# A minibinder for a Chaetothyriales HPt domain

The target is an HPt domain-containing protein from Chaetothyriales.

Target sequence: MDEEGDRDFSKSIVFGFFDQAKETFDQMEKEIQNKDLEKLSSLGHFLKGSSATLGFNKVRDECEKIQHYGHNKDATGETDIKDNEACLRLINESVAEATKQHATVKKLMDSFYAES

Starting binder: SRRRREEMAVTRALLIAAMAAAGEPLTEEEERELEEYGPRMPRGLRRHFLEWRRRGAEAARRRRAAQ

Computed backbone of the complex, before any changes:
């Protein structure tokens, strides 16, 4: 199916991801204001998994950090960060970077699919 | 709108199925989203969704067996 050069399906899933990612980043900004670390970790997990599946590794890496910070862990998940406000600040930084990387890869995919 | 929210939720469920097929452990929320929106999958996407769900279930079984 996808291996048969099903470009229409791959385009649908890739741009579906970009739409989902945009909505998820917007939700993350809302949950930072709500100080909901558990929800932020769940949102990070989704974006980490979906971006990794599609090969968007820079987005994945930032979302993995968000997942860890939302569970009161450092960027690697190895050490506790008990200060919730510190976790929220780190999440905010990673959301900003992930948003930037998402915009970069979206531009590349816009160009890639337009050349067909 | 309600239709746009459903389209977003269906796309999200499709992506969750894809990440499960790639071997990612799913959260409880993600599992519930697969169950809720799987039956609502548009015809054009349903075959891929079901195949990815099948592969994801196989990957989950392998993880449990390795524990």
């Amino acid at each position: 199916m996808d291996e048969e050069g099903d470009r229409d399906f791959s385009k649908s899933i890739v741009f579906g991801f970009f739409d989902q990612a945009k909505e998820t980043f917007d939700q993350m900004e809302k949950e930072i204001q709500n100080k909901d670390l558990e929800k932020l970790s769940s949102l990070g997990h989704f974006l980490k998994g979906s971006s990794a599946t599609l090969g968007f590794n820079k987005v994945r890496d930032e979302c993995e950090k968000i997942q860890h910070y939302g569970h009161n862990k450092d960027a690697t998940g190895e050490t506790d960060i008990k200060d919730n406000e510190a976790c929220l600040r780190l999440i905010n930084e990673s959301v900003a970077e992930a948003t930037k990387q998402h915009a970069t890869v979206k531009k590349l995919m816009d160009s890639f699919y337009a050349e067909s | 709108s309600r239709r746009r929210r459903e389209e977003m939720a269906v796309t999200r469920a499709l992506l969750i199925a894809a990440m499960a097929a790639a071997g990612e452990p799913l959260t409880e929320e993600e599992e519930r989203e697969l169950e809720e929106y799987g039956p609502r999958m548009p015809r054009g996407l349903r075959r891929h969704f079901l195949e990815w769900r099948r592969r994801g279930a196989e990957a989950a079984r392998r993880r449990r067996a390795a524990q």

All structures here, and all effects on binding, are computed rather than measured.

## Helix 1 and its neighbours

Which better describes a binder carrying Leu15→Arg and Ala22→Thr, both in helix 1: stronger than the starting design, our first incumbent, or weaker?

Prediction: Far weaker. The variant finds no dependable placement on the target. Leu15 normally nestles among the target's Ile13, Phe17, Gln20, Phe46 and Ser50, while Ala22 only grazes Thr53. A charge in that largely oily patch is the likelier problem, though this step cannot separate the changes.

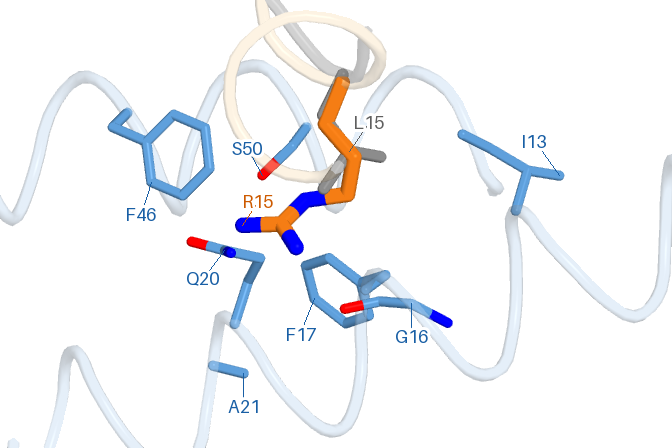
Leu15→Arg laid onto the incumbent's pose near the target's Ile13, Phe17 and Phe46, with the old side chain gray, the new one orange and target residues blue. These views use one predicted model apiece and draw its polar contacts as dashes; the text counts only contacts that most of the models share.

Assume Leu15→Phe is introduced with His48→Met in the binder's helix 3. Does binding drop?

Prediction: Yes, sharply, and no reliable complex emerges. Phenylalanine keeps position 15 hydrophobic but is bulkier and more rigid, and methionine removes the ring that rests on the target's Phe9. Either could spoil the fit.

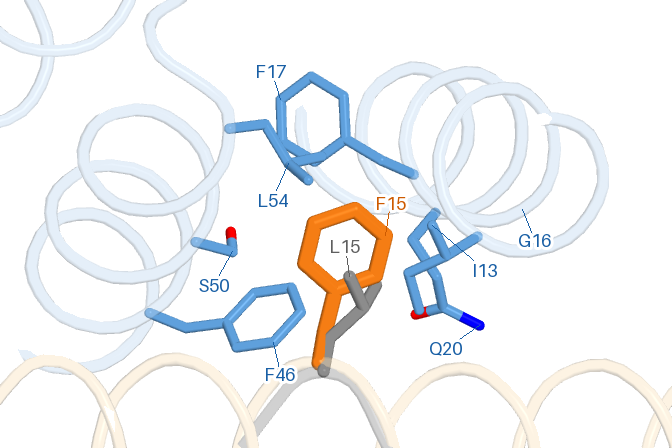
Leu15→Phe overlaid on the incumbent's pose beside the target's Ile13, Phe17 and Phe46.

Could you say whether Leu15→Ser with Ala18→Gln, a turn further along helix 1, tends to improve or spoil binding?

Prediction: It tends to spoil it badly, leaving the binding mode uncertain. Small, polar serine probably cannot fill leucine's place against the target's Phe17 and Phe46. Glutamine also adds bulk where alanine just brushes Thr53, and may share the blame.

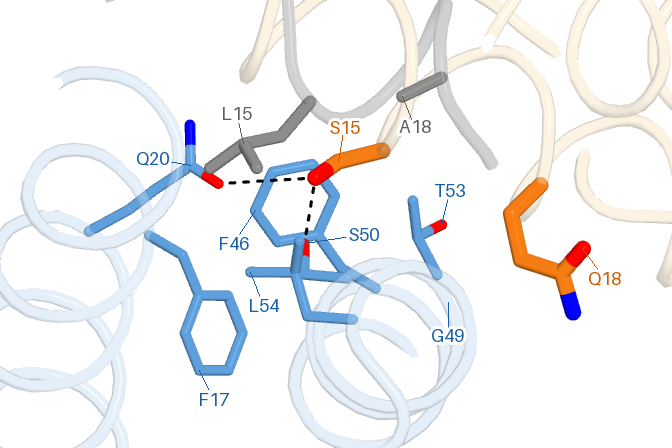
Leu15→Ser and Ala18→Gln with the target's Phe17, Phe46 and Thr53.

Is the variant with Ile16→Lys in helix 1 and Glu24→Pro in the following loop a stronger binder?

Prediction: No, it is much weaker, with no convincing docked structure. Ile16 leans on the target's Phe46, and Glu24 lies along its His45 and Gly49 while forming a salt bridge with Lys48. Lysine brings charge to a hydrophobic contact, and proline removes the salt bridge and constrains the loop. Both may be costly.

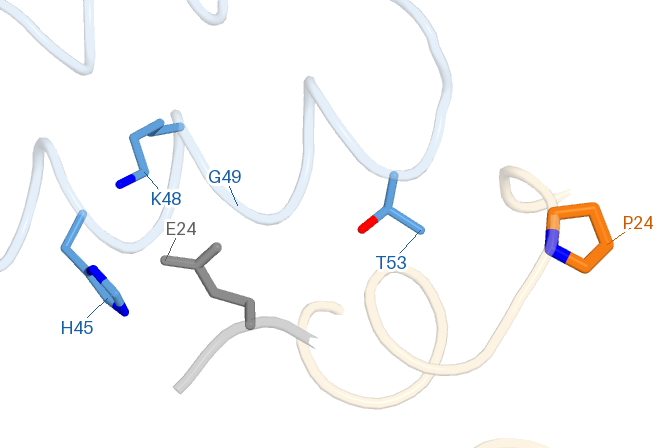
Glu24→Pro placed on the incumbent's pose near the target's His45, Lys48 and Gly49.

What happens if we go with Met19→Leu in helix 1 and Glu29→Tyr in helix 2?

Prediction: Binding gets far weaker, and the binder's position becomes unclear. Flexible Met19 lies across the target's Phe46, Gly49 and Ser50, a surface that branched leucine may follow less well. Tyrosine, meanwhile, cannot replace Glu29's salt bridge to the target's Lys39.

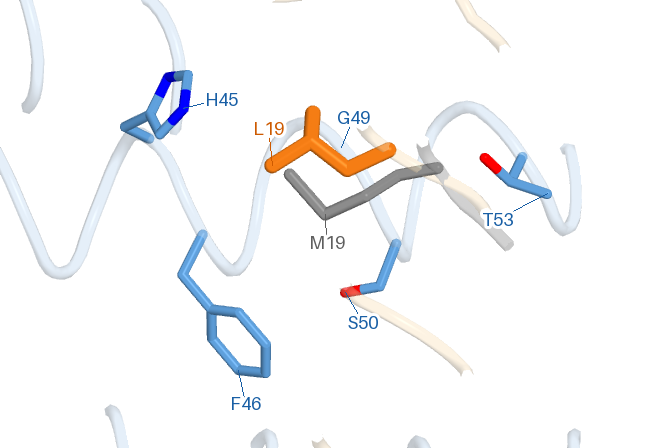
Met19→Leu beside the target's Phe46, Gly49 and Ser50.

Does Met8→Arg, early in helix 1, make the binder hold on more tightly?

Prediction: Seemingly not; its grip loosens. Methionine rests against the target's Asp19, Gln20 and Glu23. Arginine keeps the backbone hydrogen bond to Gln20 and gains a salt bridge with Glu23, but gives up that packing. An exposed ion pair apparently does not repay the loss of a close fit.

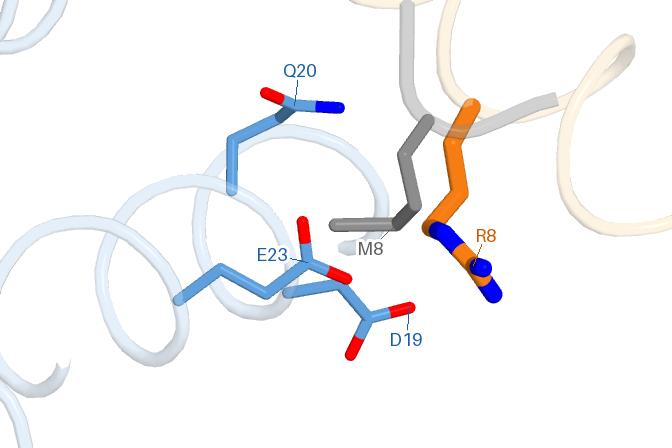
Met8→Arg with the target's Asp19, Gln20 and Glu23.

Is a variant with Ile16→Leu in helix 1 and Arg47→Tyr in helix 3 better described as stronger than the incumbent, or weaker?

Prediction: Weaker by a wide margin, with no trustworthy placement. Leucine shifts the branch point of the side chain touching the target's Phe46. Arg47 has no lasting target contact but could matter to the binder's own fold. The contacts do not settle the cause.

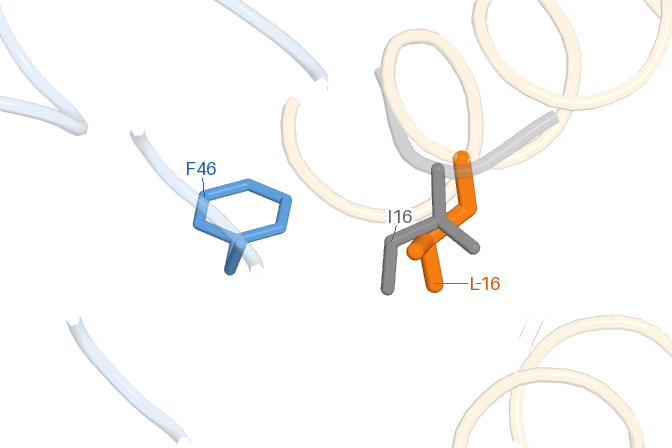
Ile16→Leu next to the target's Phe46.

## Around the target's Phe9 and Thr53

Suppose the binder takes Thr11→Glu in helix 1 and Leu45→Lys in the loop before helix 3. Does binding drop?

Prediction: No, it rises, and this variant becomes the incumbent. Thr11 sits against the target's Gly16, whereas Glu11 only skims Gly16 and Gln20. Lys45 still touches the target's Phe9, presumably through its hydrocarbon stem, and Leu15 loses contact with Ile13. These contacts do not explain the gain, and neither change can be credited alone.

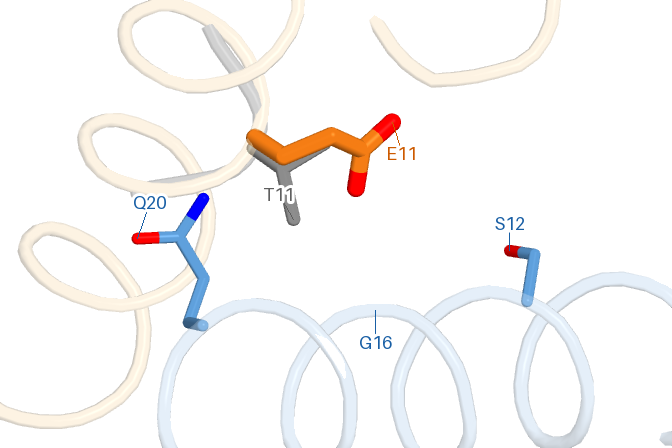
Thr11→Glu near the target's Ser12, Gly16 and Gln20.

Would you expect Ala18→Tyr, in the binder's helix 1, to improve or spoil binding?

Prediction: It seems to do neither, so Ala18 stays. Alanine hardly reaches the target's Thr53, while tyrosine spreads over Ile13, Thr53 and Leu54. The added contact may be offset by the cost of accommodating a large ring.

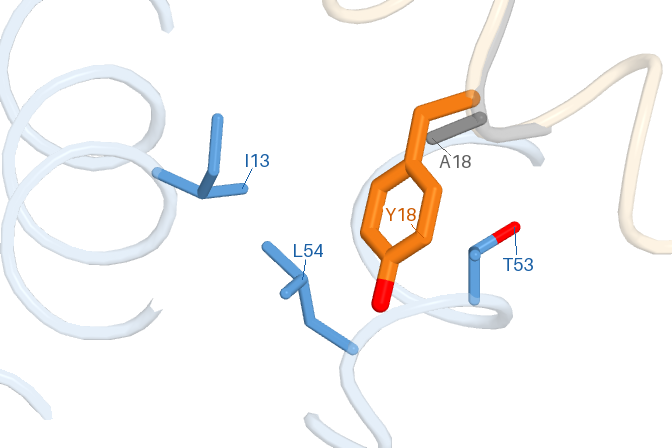
Ala18→Tyr with the target's Ile13, Thr53 and Leu54.

Does His48→Tyr in the binder's helix 3 give a stronger binder?

Prediction: No, a weaker one. Both rings touch the target's Phe9, but the interface shifts elsewhere. Glu11 settles against Gly16 and hydrogen-bonds to Gln20, while Met8 loses its packing with Gln20. Glu24 also loses its hydrogen bond to the target's His45 and its salt bridge to Lys48. The larger ring may tilt the binder away from these partners.

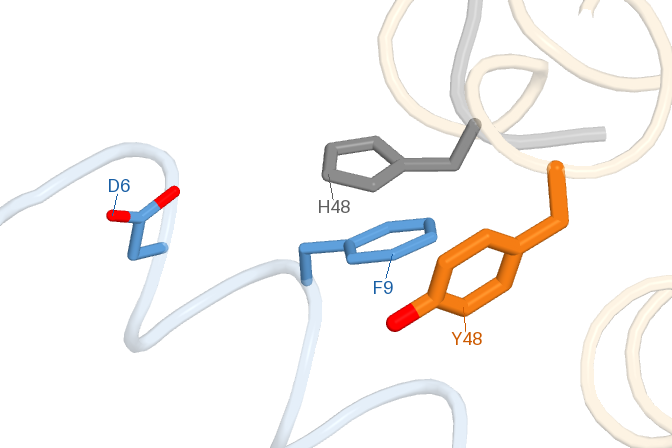
His48→Tyr near the target's Asp6 and Phe9.

What happens to binding with Ala22→Asp, at the end of helix 1?

Prediction: It improves, and Asp22 joins Glu11 and Lys45 in the incumbent. Where alanine merely grazes the target's Thr53, aspartate sits against it and makes a hydrogen bond. A short carboxylate suits a threonine hydroxyl, and since this change comes alone, that pairing is a plausible source of the gain.

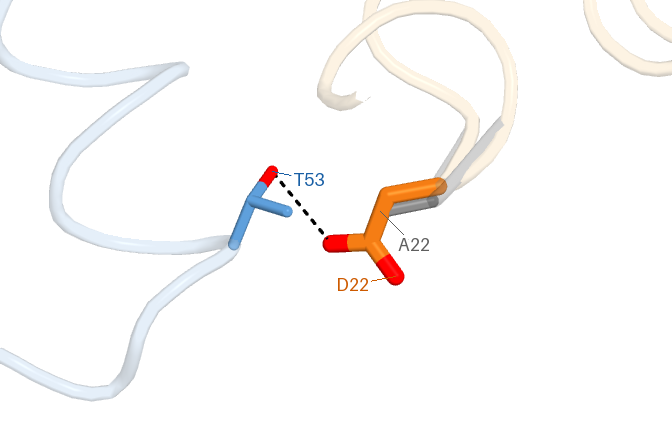
Ala22→Asp beside the target's Thr53.

With Met19→Arg in helix 1 and Glu30→Lys in helix 2, does the binder grip more tightly?

Prediction: Seemingly not; its grip loosens drastically, and no credible complex forms. Arginine puts a bulky charged group where methionine covers the target's Phe46, Gly49 and Ser50. Lysine removes the carboxylate that hydrogen-bonds to the target's His45. Either loss could be responsible.

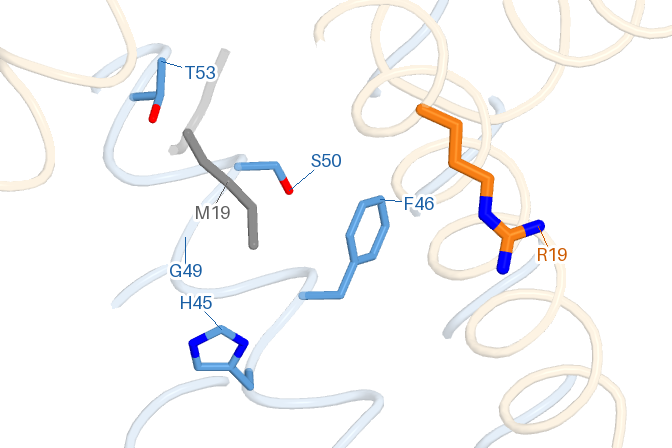
Met19→Arg superimposed on the incumbent's pose near the target's Phe46, Gly49 and Ser50.

Which describes Trp52→Phe with Ala57→Glu, both in helix 3: a stronger binder or a weaker one?

Prediction: Neither; it binds equivalently, and the incumbent stays. Like tryptophan, phenylalanine meets the target's Phe9 and Ile13, so a smaller aromatic ring seems sufficient. Position 57 makes no steady contact in either form. Leu14 now reaches Phe9, and Leu15 reaches Ile13 and Ser50, without net benefit.

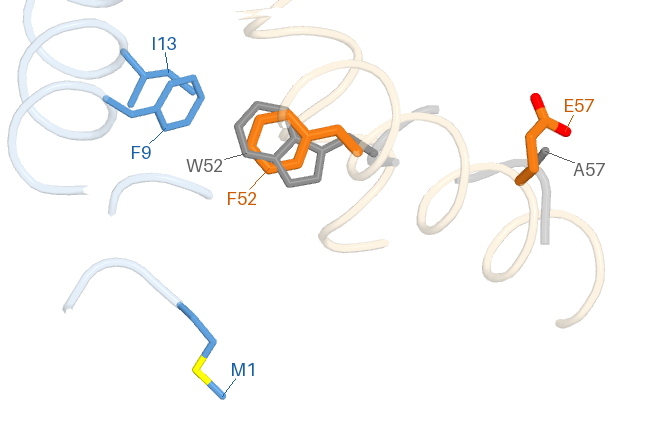
Trp52→Phe and Ala57→Glu, with the target's Phe9 and Ile13.

Assume Ala18→Tyr is introduced again, this time with Asp22 present in helix 1. Does binding drop?

Prediction: Yes, steeply. Tyrosine now touches the target's Phe9 instead of lying by Thr53. The binder's His48 loses Phe9, and Glu24 loses both its packing and its hydrogen bond with the target's His45. Asp22, a helical turn away, may deny the ring its earlier place. A change that is neutral in one setting can be costly in another.

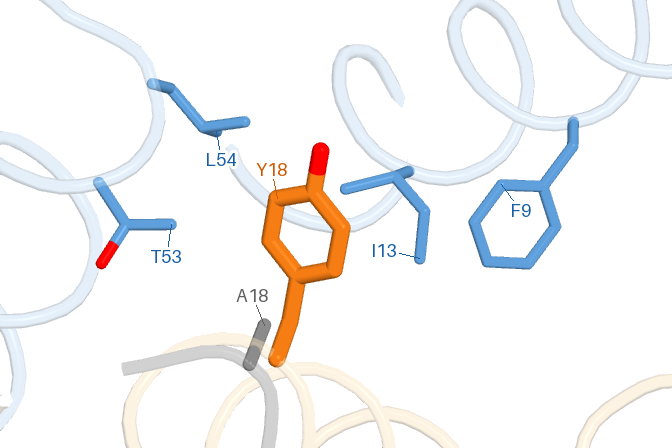
Ala18→Tyr with the target's Phe9, Ile13, Thr53 and Leu54.

## The central helix and its flanking contacts

Can you tell whether Leu15→Phe in helix 1, paired with His48→Ile in helix 3, improves or spoils binding?

Prediction: It spoils it severely. Phe15 keeps leucine's contacts with the target's Phe17, Gln20 and Phe46 and adds Ile13, Gly16 and Leu54. Ile48 touches Ile13 as well as Phe9, and Ala18 closes on Ser50 and Thr53 with a backbone hydrogen bond to the latter.

However, Met8 parts from Glu23, Leu14 from Ile13 and Met19 from Ser50. The new side chains may push helix 1 out of its preferred seat, though neither is tested alone.

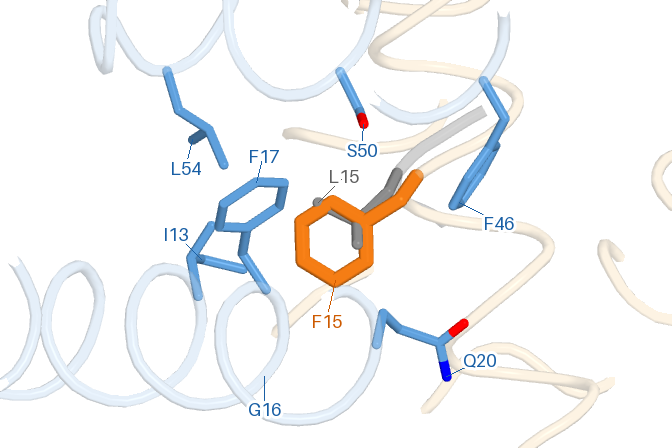
Leu15→Phe among the target's Ile13, Phe17, Phe46 and Leu54.

Is the binder stronger with Glu24→Lys in the loop after helix 1 and Glu29→Arg in helix 2?

Prediction: No, it is far weaker and lacks a well-defined binding mode. These glutamates form salt bridges with the target's Lys48 and Lys39, respectively, and Glu24 also hydrogen-bonds to His45. Reversing both charges probably turns attraction into repulsion.

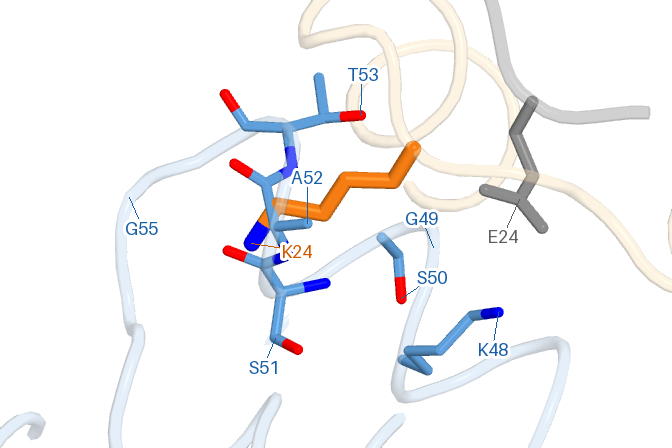
Glu24→Lys laid over the incumbent's pose near the target's Lys48 and Gly49.

What if we go with Ala18→Gly in helix 1 and Lys45→Glu in the binder's loop before helix 3?

Prediction: Binding gets much weaker. Glycine skims the target's Thr53 as alanine does, but may destabilize the helix. Glu45 trades contact with Phe9 for a hydrogen bond to the target's Ser12. The binder's His48 and Trp52 also leave Phe9, and Leu14 leaves Ile13, although Leu15 gains Ser50. Uncovering this hydrophobic patch plausibly explains the loss, whichever change causes it.

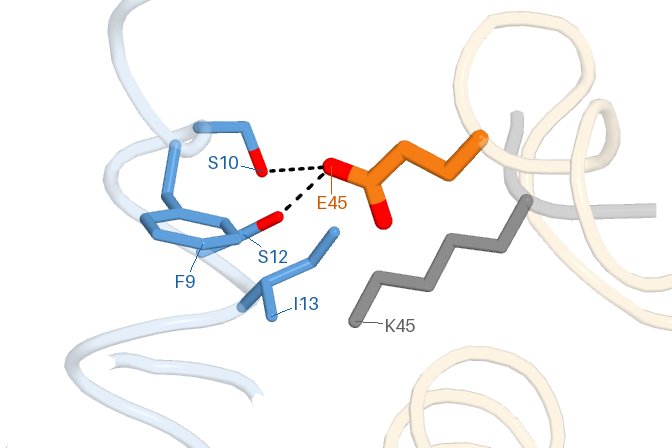
Lys45→Glu near the target's Phe9, Ser12 and Ile13.

Does the His48→Val variant, changed in the binder's helix 3, hold the target more tightly?

Prediction: Seemingly not; its grip stays similar, and His48 is retained. Valine still touches the target's Phe9, although Lys45 no longer does. Set beside the tyrosine result, this suggests that modest size matters more here than having a ring.

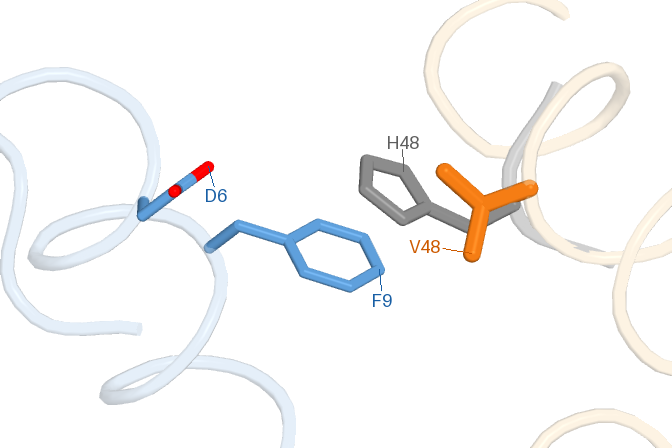
His48→Val near the target's Asp6 and Phe9.

## What the target wants

The best design carries Thr11→Glu, Leu45→Lys and Ala22→Asp. It is predicted to bind far better than the starting design, with a confidently modelled interface.

Final binder: SRRRREEMAVERALLIAAMAADGEPLTEEEERELEEYGPRMPRGKRRHFLEWRRRGAEAARRRRAAQ

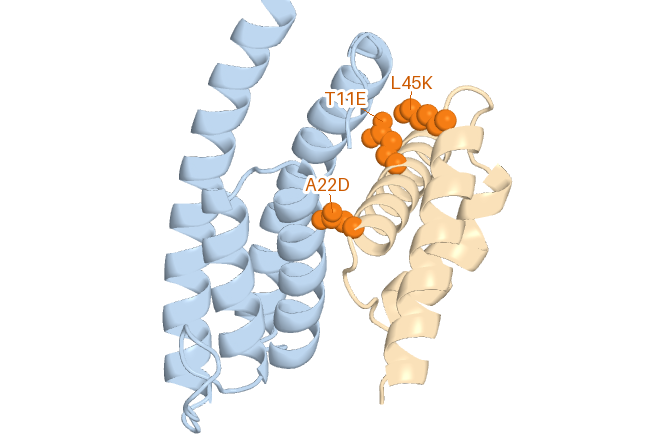
The whole final complex, with the target pale blue, the binder pale orange and side chains that differ from the start as orange spheres.

The predictions favor a hydrophobic centre on helix 1, with Leu15, Ile16 and Met19 gathered around the target's Phe46 and Leu15 also reaching Phe17. Every variant altering these residues fares much worse, although each carries a second change. Nearby, methionine at binder position 8 is preferred to arginine.

Around that centre, the predictions favor acidic binder residues: Asp22 for the target's Thr53, Glu24 for its Lys48 and His45, Glu29 for Lys39 and Glu30 for His45. Asp22 has the most direct support. Glu11 is supported only together with Lys45, and lies close to the like-charged Asp19 of the target.

They also favor keeping the target's Phe9 and Ile13 covered, using Leu14, Lys45, a modest side chain such as histidine or valine at 48, and an aromatic ring at 52. They weigh against charge or extra bulk in the centre, positive residues facing the target's lysines, tyrosine at binder position 48, and tyrosine at 18 alongside Asp22. Added contacts seem worthwhile only when the rest of the interface stays in place.